A serine in an Asp-Ser-Leu motif marks the binding site on this target, a carrier domain-containing protein from an Acidobacteriota bacterium. In carrier domains, that serine typically bears a phosphopantetheine arm.

Target sequence: MHECNAKDLRDFLNLYLAEKLQADGRSFPDDFGDSCDLLLSGVIDSLGLVELMTALQERCGREIDFDALDPEQMTKVGPLCDFVADQMERFPSSEKLAISGGSLLA

Starting binder, a nanobody: EVQLVESGGGLVRAGGSLRLSCAASLRTSNIRVIFMGWFRQDPGKEREFVAAITSSRGKTSYPDSVKGRFTISKDNARNAVYLQMNNLKPEDTAVYYCAVFGQIRGELRIYIYWGQGTQVTVSS

Backbone model:
């Protein structure tokens, strides 16, 4: 299980996005940072958002309750990372989130 | 499986209004819906975000291009989402797609589910 504090998640997300942009021959926008809206700025499209959310759950090894995060915050670098880190801190792996399927297999 | 059926599109004069509807059918209950939304697509372009609403809390988001003119809403009893489009402009002409972002319980992968789209045409 990787560490999932806010700094670790920002580092992960920055590397993840850098690789995606380089593969497309693109670069980060000039104003990229915590307040950058990834979807509205065009850094990612709707499929890219799905892939990012998947990557965050895989990085942290469990479901994240994204329904609890406002849509405007969900697509912004800072709020997304802070939300995920808070989820991991408040609900350690020994306490289940409201995760479906009982197949957490731990 | 998720099935989404859009309706309410059509031809309207600039300045007019339309209300789009999207009926969602979840064939199994193993899908957790994160949010529902509307996207639109011009020929030859990628789909553009138009509106989103979260599944349980009802929080909404819009790009500046439609903010103040478009309103997304949902009806949990009908398992439906709506897009009220006011003060329509020729630039709003597009195929509008309903979308659901969801997760299959027990999986870490997030999915997008799309409807077939409904045409909106705004004449000047």
């Amino acid at each position: 299980m990787h560490e999932c504090n806010a700094k670790d998640l920002r580092d992960f997300l920055n590397l993840y996005l850098a690789e995606k942009l380089q593969a497309d021959g693109r670069s980060f926008p000039d104003d990229f940072g915590d307040s950058c809206d990834l979807l509205l700025s065009g850094v990612i499209d709707s499929l890219g958002l799905v892939e990012l959310m998947t990557a965050l759950q895989e990085r942290c090894g469990r479901e994240i309750d994204f329904d609890a995060l406002d849509p405007e915050q969900m697509t912004k670098v800072g709020p997304l990372c802070d939300f995920v880190a808070d989820q991991m801190e408040r609900f350690p792996s020994s306490e289940k989130l409201a995760i479906s399927g009982g197949s957490l297999l731990a | 499986e998720v099935q989404l059926v859009e309706s309410g599109g059509g031809l309207v004069r600039a300045g007019g209004s339309l209300r789009l509807s999207c009926a969602a059918s979840l064939r199994t209950s193993n899908i957790r819906v994160i949010f529902m939304g509307w996207f639109r697509q011009d020929p030859g372009k990628e789909r553009e975000f138009v509106a989103a609403i979260t599944s349980s809390r009802g929080k909404t988001s819009y790009p500046d291009s439609v903010k103040g003119r478009f309103t997304i809403s949902k009806d949990n009893a009908r398992n439906a989402v709506y897009l009220q489009m006011n003060n329509l402009k020729p630039e709003d002409t597009a195929v509008y797609y309903c979308a659901v972002f969801g997760q299959i319980r027990g999986e870490l992968r997030i999915y997008i589910y799309w409807g077939q789209g409904t045409q909106v045409t705004v004449s000047s």

Residues are numbered sequentially along each chain, not by an antibody scheme. Every structure and outcome here is a computer's prediction of the interface, and none comes from an experiment.

## Candidate 1

Q: How does p.Arg109Gln, in CDR3, compare with the starting design?

A: The two are level by the score. Arginine rests against target Thr54, and glutamine hydrogen-bonds to it instead, so the positive charge seems dispensable. The starting design stays.

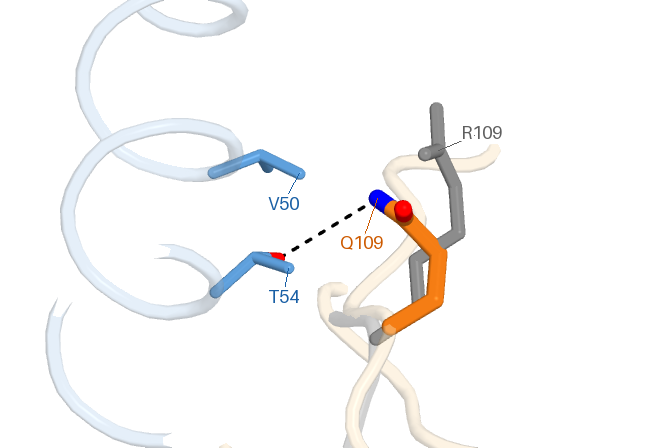
p.Arg109Gln near target Val50 and Thr54, with the old side chain gray, the new one orange and target residues blue. In every panel, a dashed line is a polar contact in that particular model; only those that persist from model to model count as bonds in the text.

## Candidate 2

Q: What comes of p.Ile34Leu/p.Ile104Leu, in CDR1 and CDR3?

A: The score hardly moves, and neither is kept. Ile34 lies against target Met53 and Phe66, whereas leucine only grazes Met53 and Asp67. Position 104 gives up a faint contact, and binder Gln103 loses its hydrogen bond to target Gln57. These small losses appear tolerable.

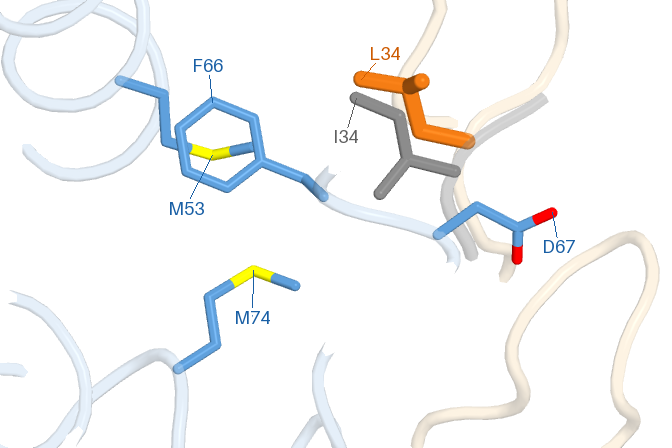
p.Ile34Leu beside target Met53, Phe66, Asp67 and Met74.

## Candidate 3

Q: How does p.Gln103Gly/p.Ile112Asn, both in CDR3, fare?

A: It is inferior by the score, with no reliable placement on the target. Gln103 had hydrogen-bonded to target Gln57, and Ile112 had covered target Val50. Losing the bond or putting an amide against a hydrophobic residue could each be responsible.

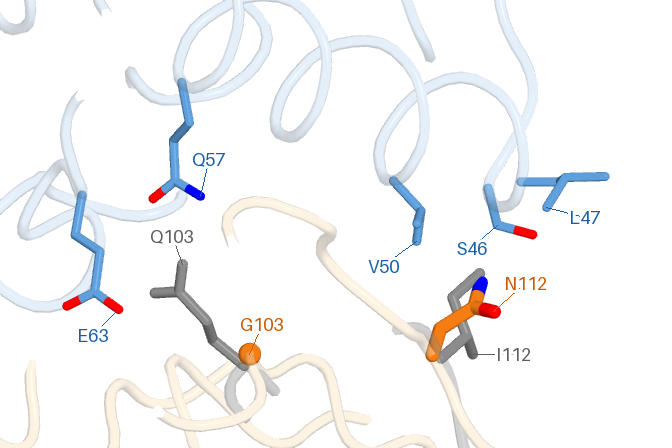
p.Gln103Gly/p.Ile112Asn with target Ser46, Val50, Gln57 and Glu63.

## Candidate 4

Q: What does p.Val33Lys/p.Thr60Gln/p.Ile104Lys, one mutation per CDR, do?

A: It ties by the score and is not adopted. Before and after, these positions only brush target Asp67, Glu72 and Glu63, respectively. The lysines are probably too peripheral to profit from those acids.

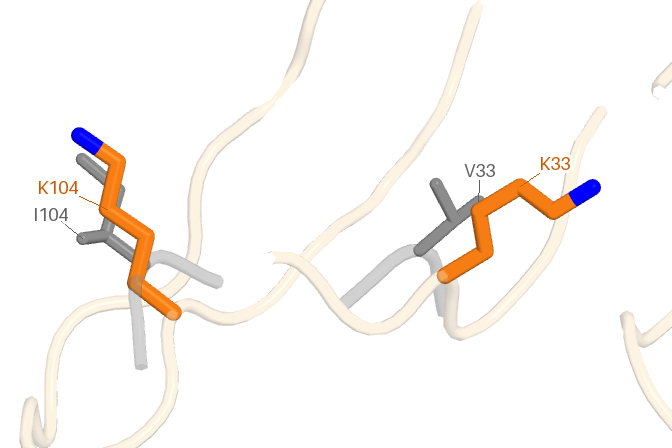
p.Val33Lys/p.Ile104Lys, with no target residue close enough to draw.

## Candidate 5

Q: What follows from p.Ala52Asn, in CDR2?

A: By the score it is far inferior. Alanine sits just within reach of target Pro71, while the mutant has no dependable pose. An amide may be left without hydrogen-bond partners beside that nonpolar ring.

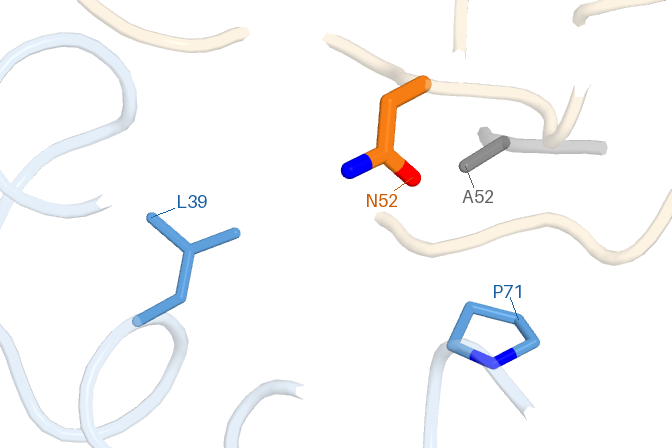
p.Ala52Asn near target Leu39 and Pro71.

## Candidate 6

Q: Where does p.Ile34Arg/p.Leu108Ser/p.Ile110Ser, in CDR1 and CDR3, land?

A: It is greatly inferior by the score, and its docking is uncertain. Ile34 had covered target Met53 and Phe66, Ile110 target Val50 and Met53, and Leu108 target Gln57, Glu58 and Gly61 through Glu63. Removing three hydrophobic side chains likely strips away much of the packing, though their shares cannot be separated.

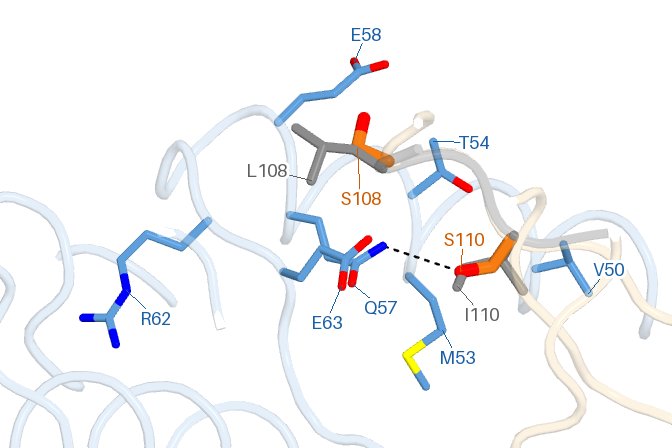
p.Leu108Ser/p.Ile110Ser with target Val50, Met53, Gln57 and Glu63.

## Candidate 7

Q: How does p.Arg57Lys/p.Thr60Lys/p.Tyr111Leu, in CDR2 and CDR3, compare?

A: The score is about even, so the starting design stands. Arg57's contact with target Ala68 disappears, neither lysine holds a steady partner, and position 111 still skims target Val50. Elsewhere, binder Ala52 gains packing while Ile34 and Arg109 lose some, perhaps balancing out.

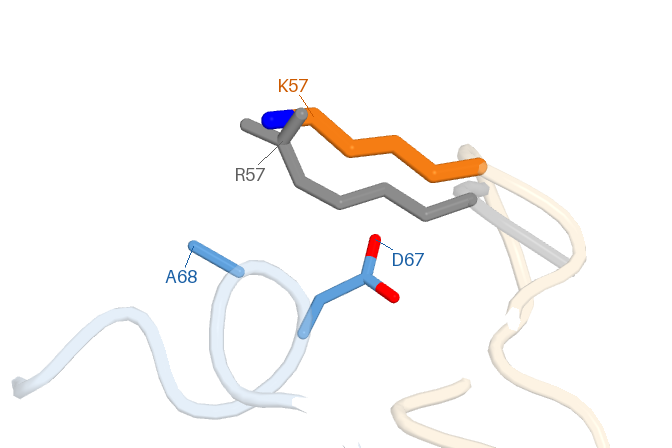
p.Arg57Lys near target Asp67 and Ala68.

## Candidate 8

Q: What is the effect of p.Gly106Pro, in CDR3?

A: It is superior by the score and becomes the best design so far. Glycine's backbone hydrogen bond to target Glu63 goes, and proline makes no lasting contact. Binder Arg32 and Thr54 gain hydrogen bonds to target Gln57 and Asp67, respectively, while some packing is lost elsewhere. Proline may stiffen the loop in a useful shape, although the contacts alone do not establish that.

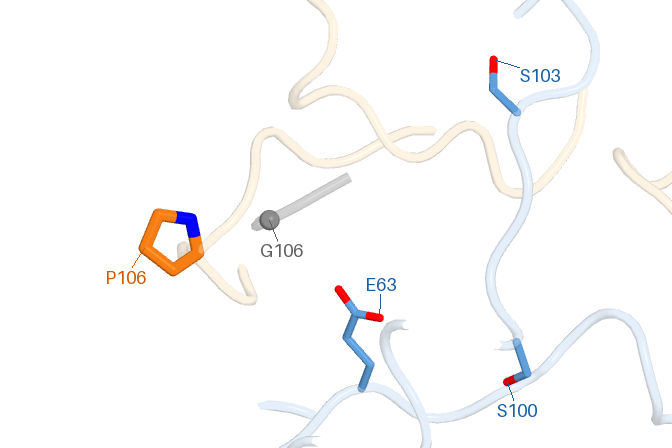
p.Gly106Pro with target Glu63, Ser100 and Ser103.

## Candidate 9

Q: On the Pro106 design, how does p.Ser55Glu/p.Gly58Arg/p.Arg105His, in CDR2 and CDR3, perform?

A: The score rates it inferior. Glu55 makes a backbone hydrogen bond to target Asp67, but Arg58 finds no partner, and binder Arg57 loses its backbone bond to Asp67. At position 105, a salt bridge to target Glu63 becomes a hydrogen bond. Adding an acid and losing a salt bridge plausibly suit this acidic surface poorly.

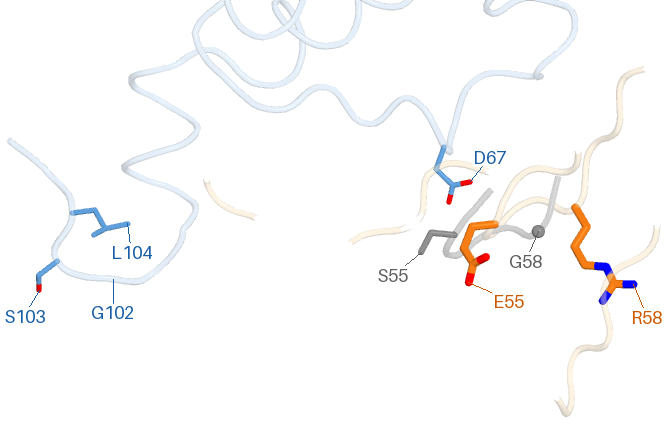
p.Ser55Glu/p.Gly58Arg near target Asp67, Ser103 and Leu104.

## Candidate 10

Q: What happens with p.Phe101Arg, in CDR3?

A: This candidate is far inferior by the score. The phenylalanine ring had lain on target Val50, and with arginine no convincing complex emerges. Burying a charge against that hydrophobic helix face is the likely cost.

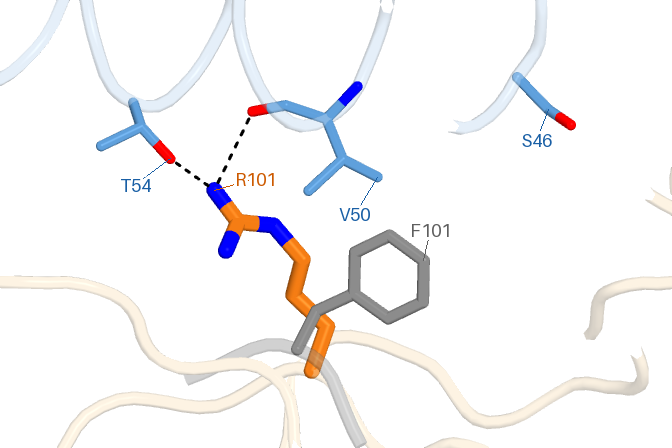
p.Phe101Arg beside target Ser46, Val50 and Thr54.

## Candidate 11

Q: How does p.Leu108Lys/p.Arg109Gln, in CDR3, turn out?

A: It proves much inferior by the score, without a trustworthy pose. Arg109 had touched target Thr54, but glutamine there was harmless in the starting design. Suspicion therefore falls on Lys108, which may not reproduce leucine's fit between target Gln57 and Glu63.

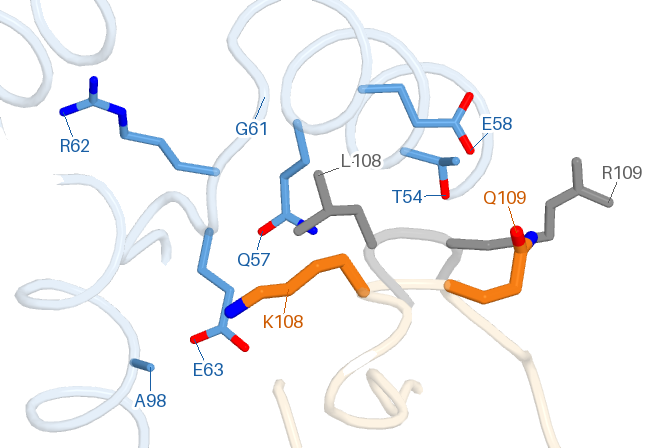
p.Leu108Lys/p.Arg109Gln, overlaid on the earlier design's pose, with target Thr54, Gln57, Glu58 and Glu63.

## Candidate 12

Q: What does p.Arg57Asp, in CDR2, bring?

A: The result is far inferior by the score, and no pose is credible. In the best design so far, Arg57 forms salt bridges with target Asp65 and Asp67. Aspartate would replace that attraction with repulsion, which also fits the earlier tolerance of lysine.

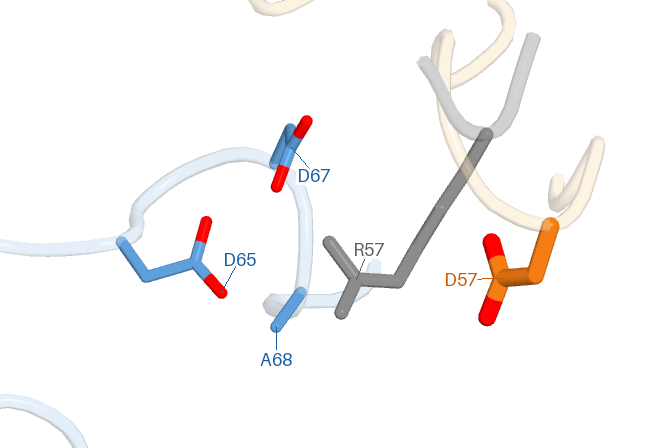
p.Arg57Asp with target Asp65, Asp67 and Ala68.

## Candidate 13

Q: How does p.Ser55Ala/p.Arg105Gln/p.Leu108Arg, in CDR2 and CDR3, do?

A: By the score it is inferior by a wide margin, with its placement unresolved. Ser55 had only light contacts, but Arg105's salt bridge to target Glu63 and Leu108's broad packing are both given up. All three candidates replacing Leu108 fare badly, suggesting it matters, though none changes it alone.

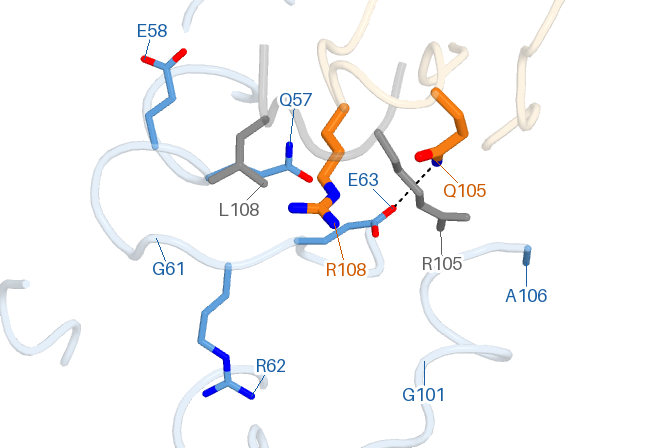
p.Arg105Gln/p.Leu108Arg near target Gln57, Glu58, Arg62 and Glu63.

## Candidate 14

Q: What results from p.Ile110Asn, in CDR3?

A: It is far inferior by the score and cannot be docked with confidence. Isoleucine had covered target Val50 and Met53 while its backbone bonded to target Thr54. Asparagine is similar in size and has the same backbone groups, so lost hydrophobicity is the probable cause.

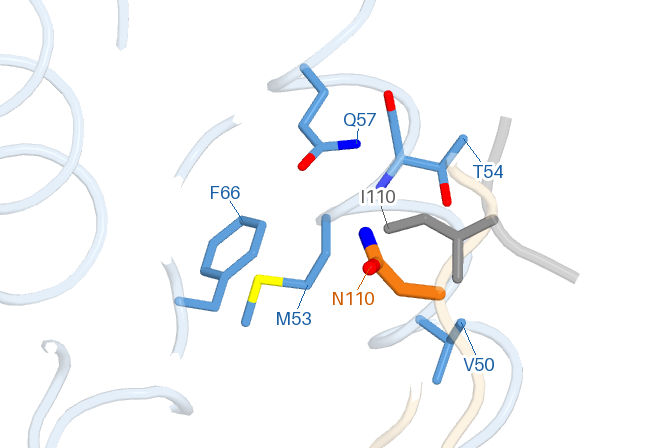
p.Ile110Asn among target Val50, Met53, Thr54 and Phe66.

## Candidate 15

Q: How does p.Thr54Ser/p.Ser61His, in CDR2, compare?

A: The pair is superior by the score and is carried forward. The pose shifts, and position 54 trades its hydrogen bond to target Asp67 for contact with target Pro71. Where Ser61 touched only Pro71, histidine also meets target Glu72 and hydrogen-bonds to target Asp37. Framework Phe49 settles onto target Leu39 and Leu40, though binder Arg57 loses its bridge to target Asp65. Histidine's longer reach may help, but neither mutation is tested alone.

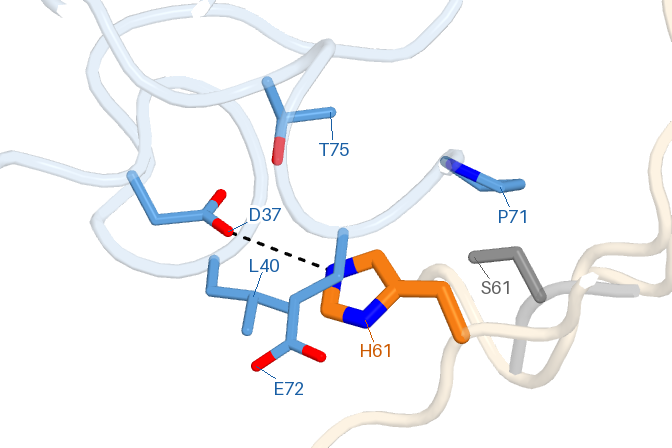
p.Ser61His with target Asp37, Pro71, Glu72 and Thr75.

## Candidate 16

Q: Added to that design, what does p.Leu26Ile/p.Phe35Val/p.Ala52Leu, in CDR1 and CDR2, do?

A: The score finds it superior, and all three are kept. Position 26 stays off the target, and Val35 retains phenylalanine's contact with target Met74. Leu52 presses against target Pro71, which alanine scarcely reached. Binder His61 gains a hydrogen bond to target Thr75, while Gln103 loses one to target Glu63. Given asparagine's result, nonpolar bulk at 52 plausibly helps, but the credit belongs to the trio.

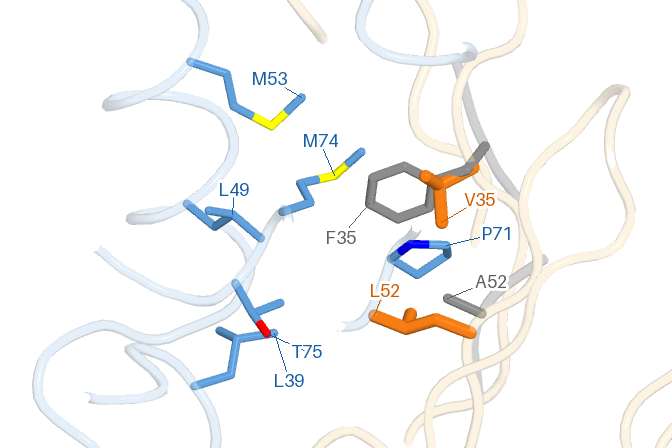
p.Phe35Val/p.Ala52Leu near target Leu39, Met53, Pro71 and Met74.

## What the predictions favor

The overall best design carries p.Leu26Ile/p.Phe35Val/p.Ala52Leu/p.Thr54Ser/p.Ser61His/p.Gly106Pro. It is far superior to the start by the score, with a confidently predicted interface.

Final sequence: EVQLVESGGGLVRAGGSLRLSCAASIRTSNIRVIVMGWFRQDPGKEREFVALISSSRGKTHYPDSVKGRFTISKDNARNAVYLQMNNLKPEDTAVYYCAVFGQIRPELRIYIYWGQGTQVTVSS

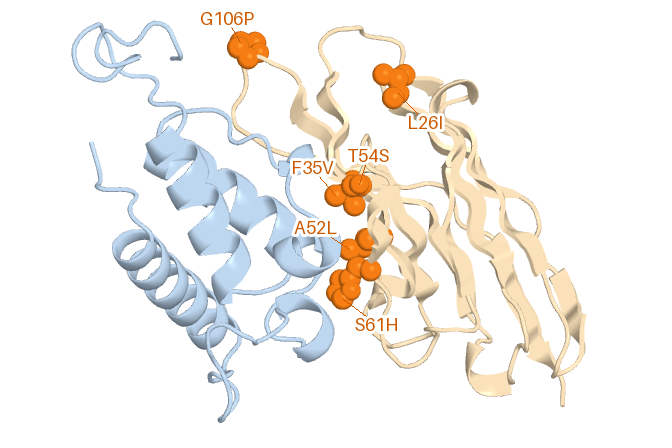
The final complex, with the target pale blue, the binder pale orange and side chains differing from the start as orange spheres.

The predictions favor hydrophobic cover for the target's Val50 and Met53 helix face, most clearly from binder Phe101 and Ile110, with Ile34 and Ile112 alongside. They favor Leu108 against target Gln57 through Glu63, and proline at binder position 106. Around target Pro71, the preferred combination includes nonpolar Leu52 and hydrogen-bonding His61.

The acidic stretch from target Glu63 to Asp70 suits positive side chains, supplied by binder Arg32, Arg57 and Arg105, although extra lysines at the fringe bring no evident gain. The changes to avoid are an acid at binder position 57, a polar amide at 52 or 110, a charge at 101 and, less certainly, any polar replacement for Leu108.